The target is a bacterial tetratricopeptide repeat protein.

Target sequence: MTTFETLAERYERGVTFFEARDYITAAELLGTVSAEEPGNLAVRMLLARAYYHSAQLGRAEQELRKAVEQDPSDAYAHLLLGRTLQRQSRHGEGQGHLRLAAALSGEAAYAAFAP

Starting nanobody, numbered sequentially along the chain: EVQLVESGGGVVQPGGSLRLSCAASGFTISDYYMYWYRQAAGIERELIASIGLTGLTFYADSVKGRFTISRDNSENTMYLQMNSLRAEDTGLYYCVKSPGPFPLDPEDRKFAHWGQGTLVTVSS

Folding the sequences together gives this model.
Amino acid sequence: MTTFETLAERYERGVTFFEARDYITAAELLGTVSAEEPGNLAVRMLLARAYYHSAQLGRAEQELRKAVEQDPSDAYAHLLLGRTLQRQSRHGEGQGHLRLAAALSGEAAYAAFAP
Amino acid sequence: EVQLVESGGGVVQPGGSLRLSCAASGFTISDYYMYWYRQAAGIERELIASIGLTGLTFYADSVKGRFTISRDNSENTMYLQMNSLRAEDTGLYYCVKSPGPFPLDPEDRKFAHWGQGTLVTVSS
Repeated sequence: MTTFETLAERYERGVTFFEARDYITAAELLGTVSAEEPGNLAVRMLLARAYYHSAQLGRAEQELRKAVEQDPSDAYAHLLLGRTLQRQSRHGEGQGHLRLAAALSGEAAYAAFAP
Repeated sequence: EVQLVESGGGVVQPGGSLRLSCAASGFTISDYYMYWYRQAAGIERELIASIGLTGLTFYADSVKGRFTISRDNSENTMYLQMNSLRAEDTGLYYCVKSPGPFPLDPEDRKFAHWGQGTLVTVSS
């Protein structure tokens, strides 16, 4: 047994459980990483996704609102927040974020498909 | 500009091997989660393998033990070594880059970058 795990290694373990669809275990690991690096947007986003996929929608929303505060122009954060609100039947607010995500990502997503 | 160019596909008999390459440009391959997806006719795209930021790998059960994902950071290129190929491995193989330093969620595919695919046909 190795004696220490780096924060990056713990993040990758969280990703491993996330990709295996063990979202509860993923959220537990990712939550500890986010607590040590609260400004790390990538970790916060994945934590929110783990909460979303394990139906912890209130927790997902909390993390996604923090993510949007950190970067209001992040299309993916608005997409995930919109989806989370839609699953909570808050369709008006959810649609607002989904429209913003589409507007922010349209050119970037289009460029990814232009050969 | 982000570009992903797959190569190495072809026709091979069952039990054979192929090595796919994905040449990346416009970004540093080790800064992102990278994936191989495949799509058989009439089926949704299937995650086959991933390689993470620290080099940690994941494989679908259907290919574990037969396929190996790797990358060469000096060449900015990802590989898929496919051994013991079976007829069910036939399909279009895509190189995929996550939109950031986090794994790709399949329902978020429009936020990922996809290559054009390379065709693998396993036939007797």

All structures and changes in binding described here were computed, not measured.

## Candidate 1

With Y33F, G52K and F102Y in the nanobody, predicted affinity rose, and this became the current lead. K52 formed a salt bridge to target E19, which glycine could not do, and Y102 added packing on target M45. F33 kept target V15 but lost Y11 and E12, and several polar contacts disappeared elsewhere. The new bridge may have outweighed those losses, though no mutation was tested alone.

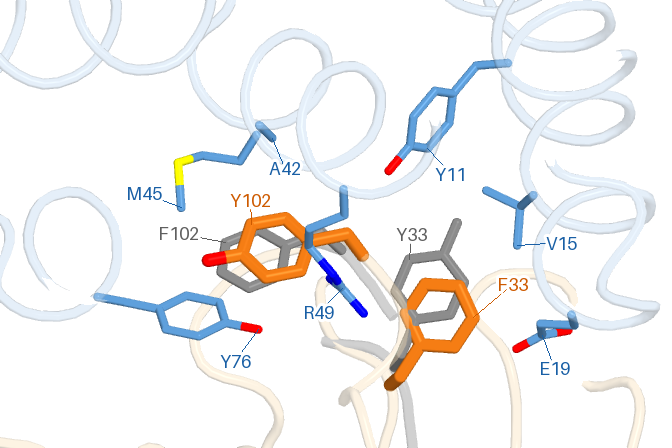
F102Y and Y33F, with old side chains gray, new ones orange, and target residues including V15, M45 and Y76 blue. In every panel, a dashed line is a polar contact in that particular model; the description keeps to bonds found in a majority of the models.

## Candidate 2

P101G, Y102G and F111L made the nanobody more likely to bind, by the model, and were carried forward. The two CDR3 glycines only grazed the target. L111 kept target Y76 and Y110 while exchanging L79 for A109 and F113, and binder D105 regained a salt bridge to target R49. A less bulky loop may have settled more comfortably.

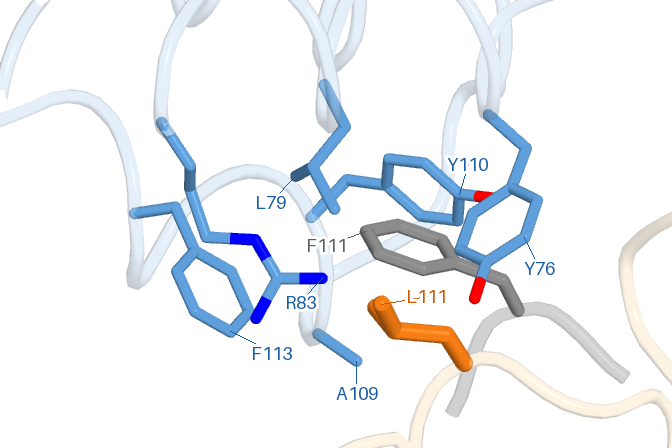
F111L beside target Y76, L79, A109, Y110 and F113.

## Candidate 3

P103W, L104Q and D108Q sent predicted affinity far below the current lead's. No reliable complex emerged, leaving only the old contacts as clues. P103 had nestled against target F18, E19 and L46, where tryptophan may not fit. Neutral glutamine could not have preserved D108's salt bridge to target R83.

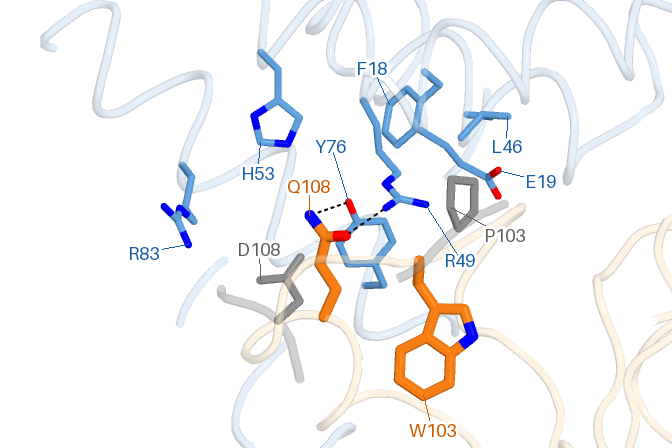
D108Q and P103W with target F18, L46, Y76 and R83.

## Candidate 4

Predicted affinity fell steeply with L53I, P103V and D108E, and the lead stood. The nanobody could not be placed with confidence. Valine remained nonpolar and glutamate acidic, so exact shape may matter, either for P103 against target L46 or for D108 between target Y76 and R83. L53 had only brushed target Y11.

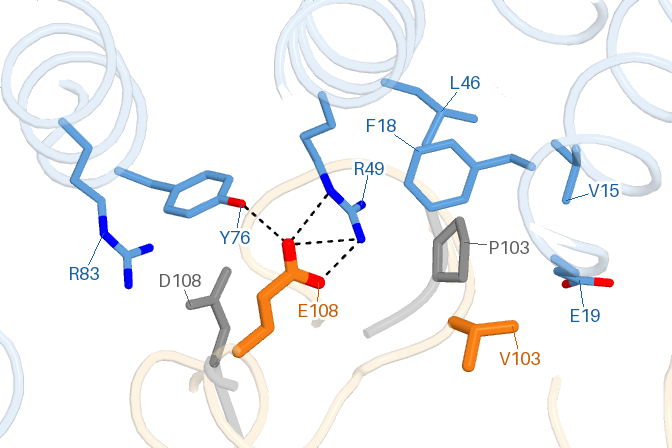
P103V and D108E near target F18, L46, Y76 and R83.

## Candidate 5

P99S alone left the nanobody far less likely to bind, by the model, and was dropped. Proline had packed on target Y76, whereas the serine variant had no dependable bound position. A small polar residue plausibly gave up both that nonpolar contact and proline's restraint on the CDR3 backbone.

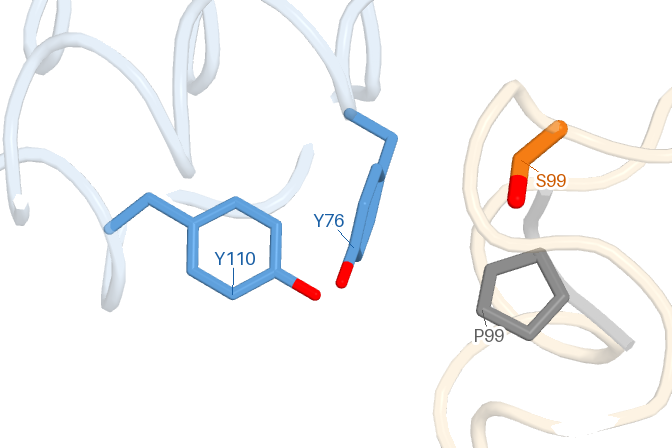
P99S beside target Y76 and Y110.

## Candidate 6

L53Y, L56N and P103W brought a large fall in predicted affinity, leaving the lead unchanged. The bound arrangement was uncertain. Tryptophan again replaced the proline that had rested on target F18 and L46, making it a suspect, but the CDR2 mutations could also have contributed, since L56 had packed on target E12.

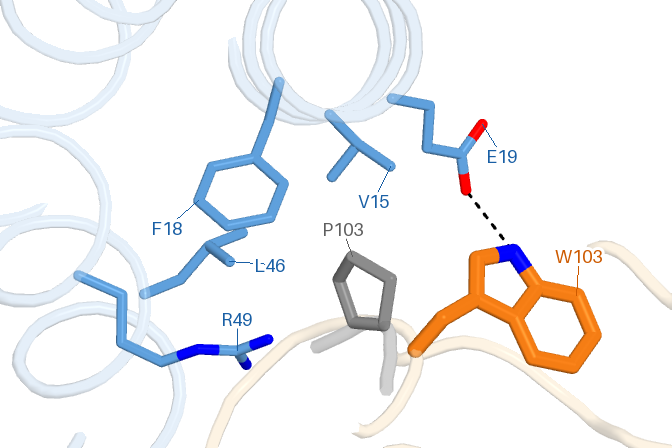
P103W among target V15, F18, E19, L46 and R49.

## Candidate 7

With P99S, G102A and L111G, predicted affinity fell, and none was kept. The nanobody shifted, gaining backbone hydrogen bonds from S99 to target Y11 and from A102 to target E19 and R49. However, G111 lost leucine's packing on target Y76, A109, Y110 and F113, and binder P103 left its usual patch. The new bonds apparently could not replace that packing.

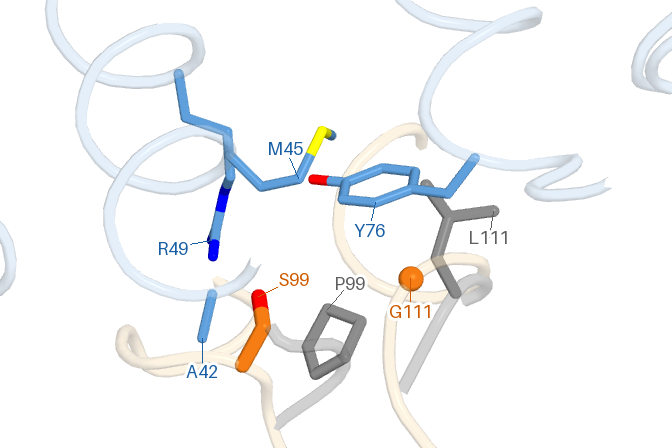
L111G and P99S near target M45, R49 and Y76, with the old binder laid onto the new pose.

## Candidate 8

G101P and P106E raised predicted affinity, giving a new lead. The restored P101 packed on target A42 and may have stiffened the loop. Position 106, previously without a steady partner, now formed a salt bridge with target R21. Either mutation, or both, could account for the gain.

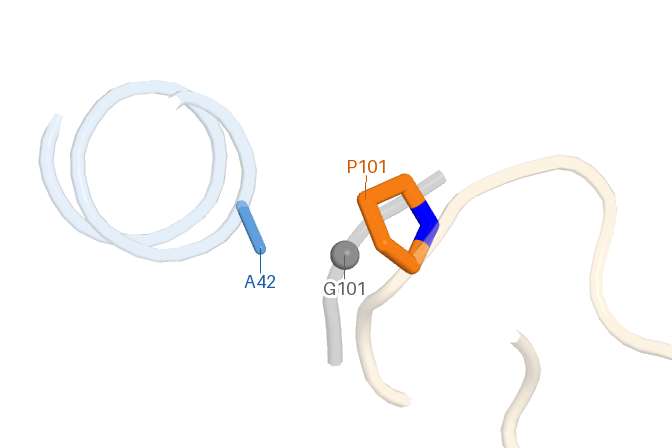
G101P next to target A42.

## Candidate 9

The pair F33H and P103G was much less likely to bind, by the model, and was set aside. No trustworthy complex was obtained. Histidine offered a more polar ring where F33 had met target V15, while glycine removed the ring that had rested on target F18, E19 and L46. Both plausibly weakened nonpolar packing.

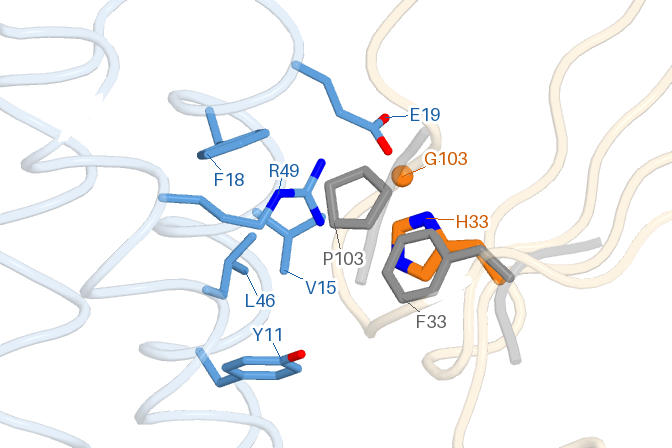
P103G and F33H with target V15, F18, E19 and L46.

## Candidate 10

After L104N and D108E, predicted affinity fell sharply, so the current lead remained. The new contacts could not be established. L104 had scarcely reached the target, but D108 had bridged target R49 and R83 and hydrogen-bonded to Y76. Glutamate's extra carbon may have misplaced the charge, although an effect of N104 could not be excluded.

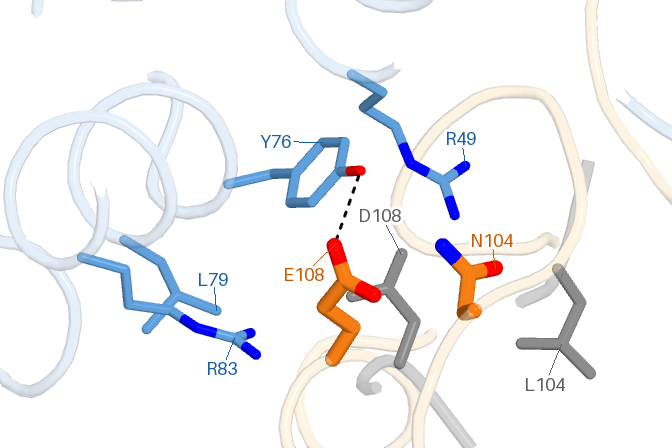
D108E and L104N near target R49, Y76 and R83.

## Candidate 11

T54Y, E107W and H113Y lowered predicted affinity greatly and were discarded. Y54 packed on target A8 and Y11 but lost threonine's hydrogen bond to target E12. W107 lay against target R83 and F113, giving up a salt bridge to R83 and a hydrogen bond to Y52. Aromatic bulk seemed a poor substitute for these polar pairings. Binder position 113 stayed marginal.

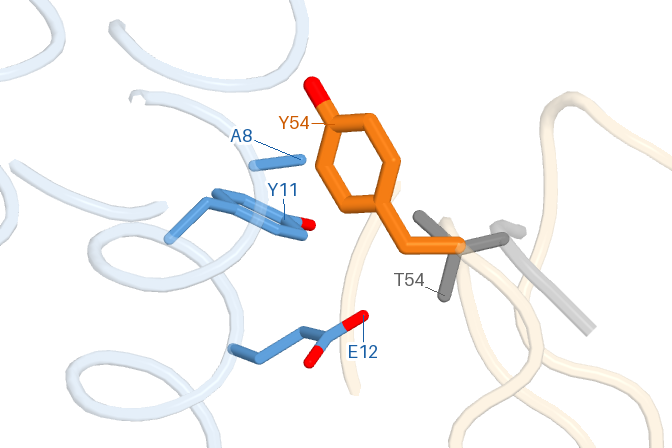
T54Y beside target A8, Y11 and E12.

## Candidate 12

Predicted affinity rose with K52R and P99M, and this candidate took the lead. Arginine kept lysine's contacts with target V15 and E19, added a salt bridge to E12, and hydrogen-bonded to T16 and the E12 backbone. Its broad charged group appeared well suited to this acidic helix face. M99 packed on target Y76 and Y110, while binder L111 lost target Y76 and F113.

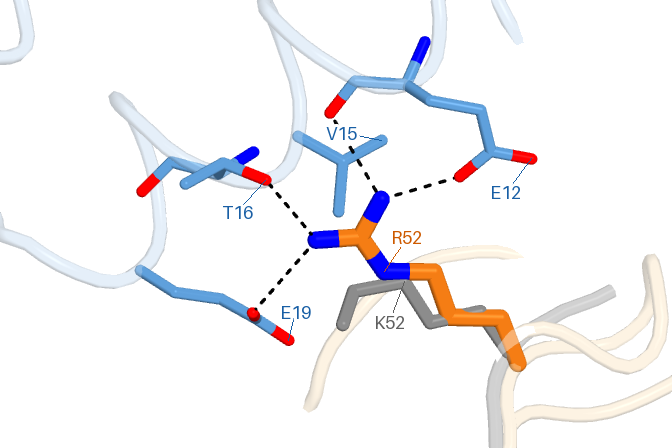
K52R with target E12, V15, T16 and E19.

## Candidate 13

M99V left predicted affinity about the same, so the current lead kept methionine. Valine held target Y76 but no longer reached Y110, while binder L111 recovered target F113. One nonpolar contact may simply have offset another.

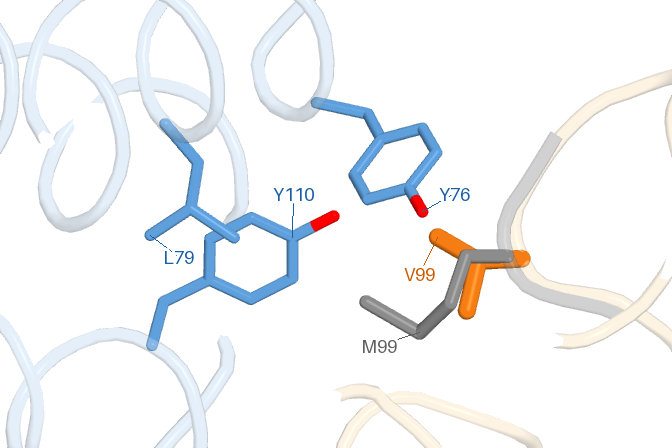
M99V near target Y76, L79 and Y110.

## Candidate 14

M99P made binding more likely, by the model, and was adopted. Proline packed on target Y76 without reaching Y110, but binder L111 regained target Y76 and F113, and binder E107 packed on target H53. Proline may have helped position the rest of the loop. This design differed from candidate 8 only by K52R, so arginine also had a predicted benefit of its own.

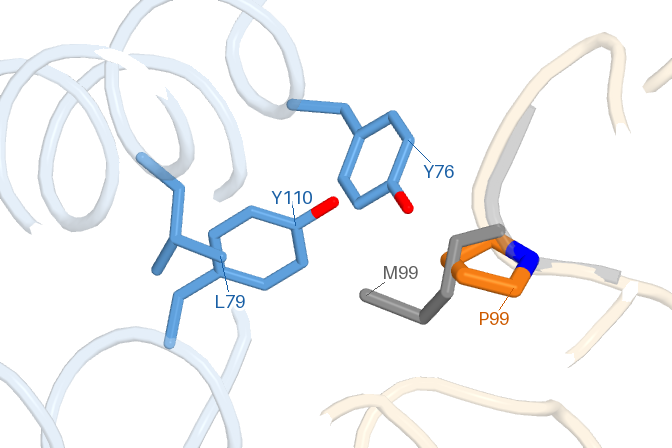
M99P near target Y76, L79 and Y110.

## Candidate 15

Together, G102K, E106D and K110E caused a steep fall in predicted affinity and were not retained. D106 formed a salt bridge with target R21, while positions 102 and 110 still only skimmed the target. These local contacts did not explain the fall. Elsewhere, binder T54 lost target E12 and binder P99 lost target Y76, hinting at an indirect effect.

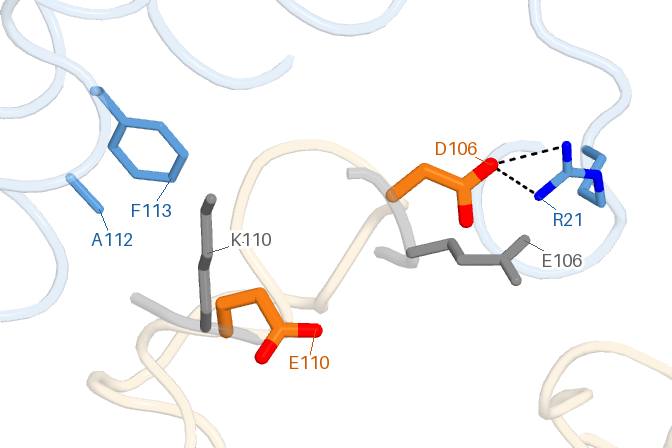
E106D and K110E with target R21, A112 and F113.

## Candidate 16

With P99R, the nanobody was far less likely to bind, by the model, and the lead held. Arginine formed a salt bridge with target E107 and a hydrogen bond to target Y110, but gave up packing on Y76. Binder P101 also lost target M45, and the binder's own E107 lost its hydrogen bond to target Y52. The new charge pair probably cost the loop its fit.

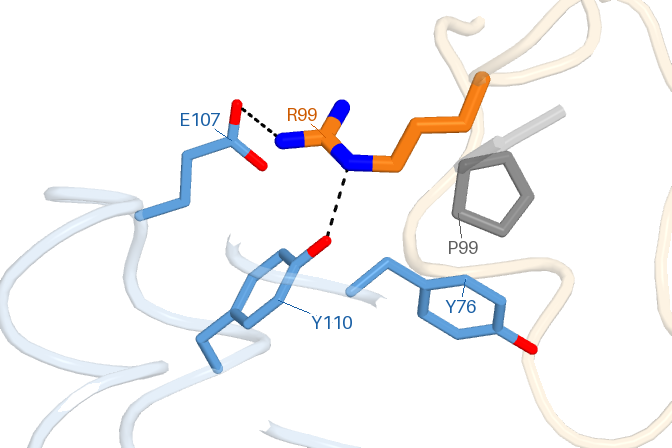
P99R beside target Y76, E107 and Y110.

## What the predictions favored

Candidate 14 was the best overall, with predicted affinity far above that of the start, from which it differed by Y33F, G52R, F102G, P106E and F111L.

Final sequence: EVQLVESGGGVVQPGGSLRLSCAASGFTISDYFMYWYRQAAGIERELIASIRLTGLTFYADSVKGRFTISRDNSENTMYLQMNSLRAEDTGLYYCVKSPGPGPLDEEDRKLAHWGQGTLVTVSS

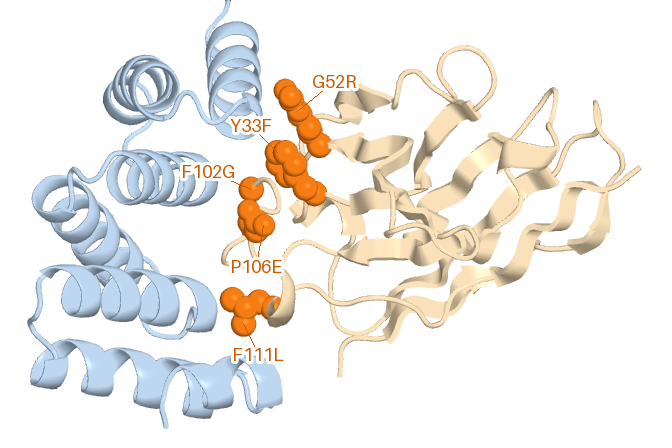
The final complex, with the target pale blue, the binder pale orange and side chains that differ from the start as orange spheres.

Against the target helix bearing E12, V15 and E19, the predictions favored arginine at binder position 52, accompanied by nonpolar F33 and hydrogen-bonding T54. In CDR3 they favored the acidic D105, E107 and D108 opposite target R49 and R83. Packing came from prolines at 99, 101 and 103, facing target Y76, A42 and the F18 and L46 patch respectively, and from L111 among the target's aromatic rings. Binder E106's bridge to target R21 did not persist in the final design.

The predictions argued most directly against serine or arginine at binder position 99, where methionine and valine were tolerated but proline did best. Every candidate that replaced binder P103, E107 or D108 also fell far in predicted affinity, though always alongside other mutations. Overall, they favored matched charges and compact nonpolar side chains over new contacts that disturbed the loop's existing packing.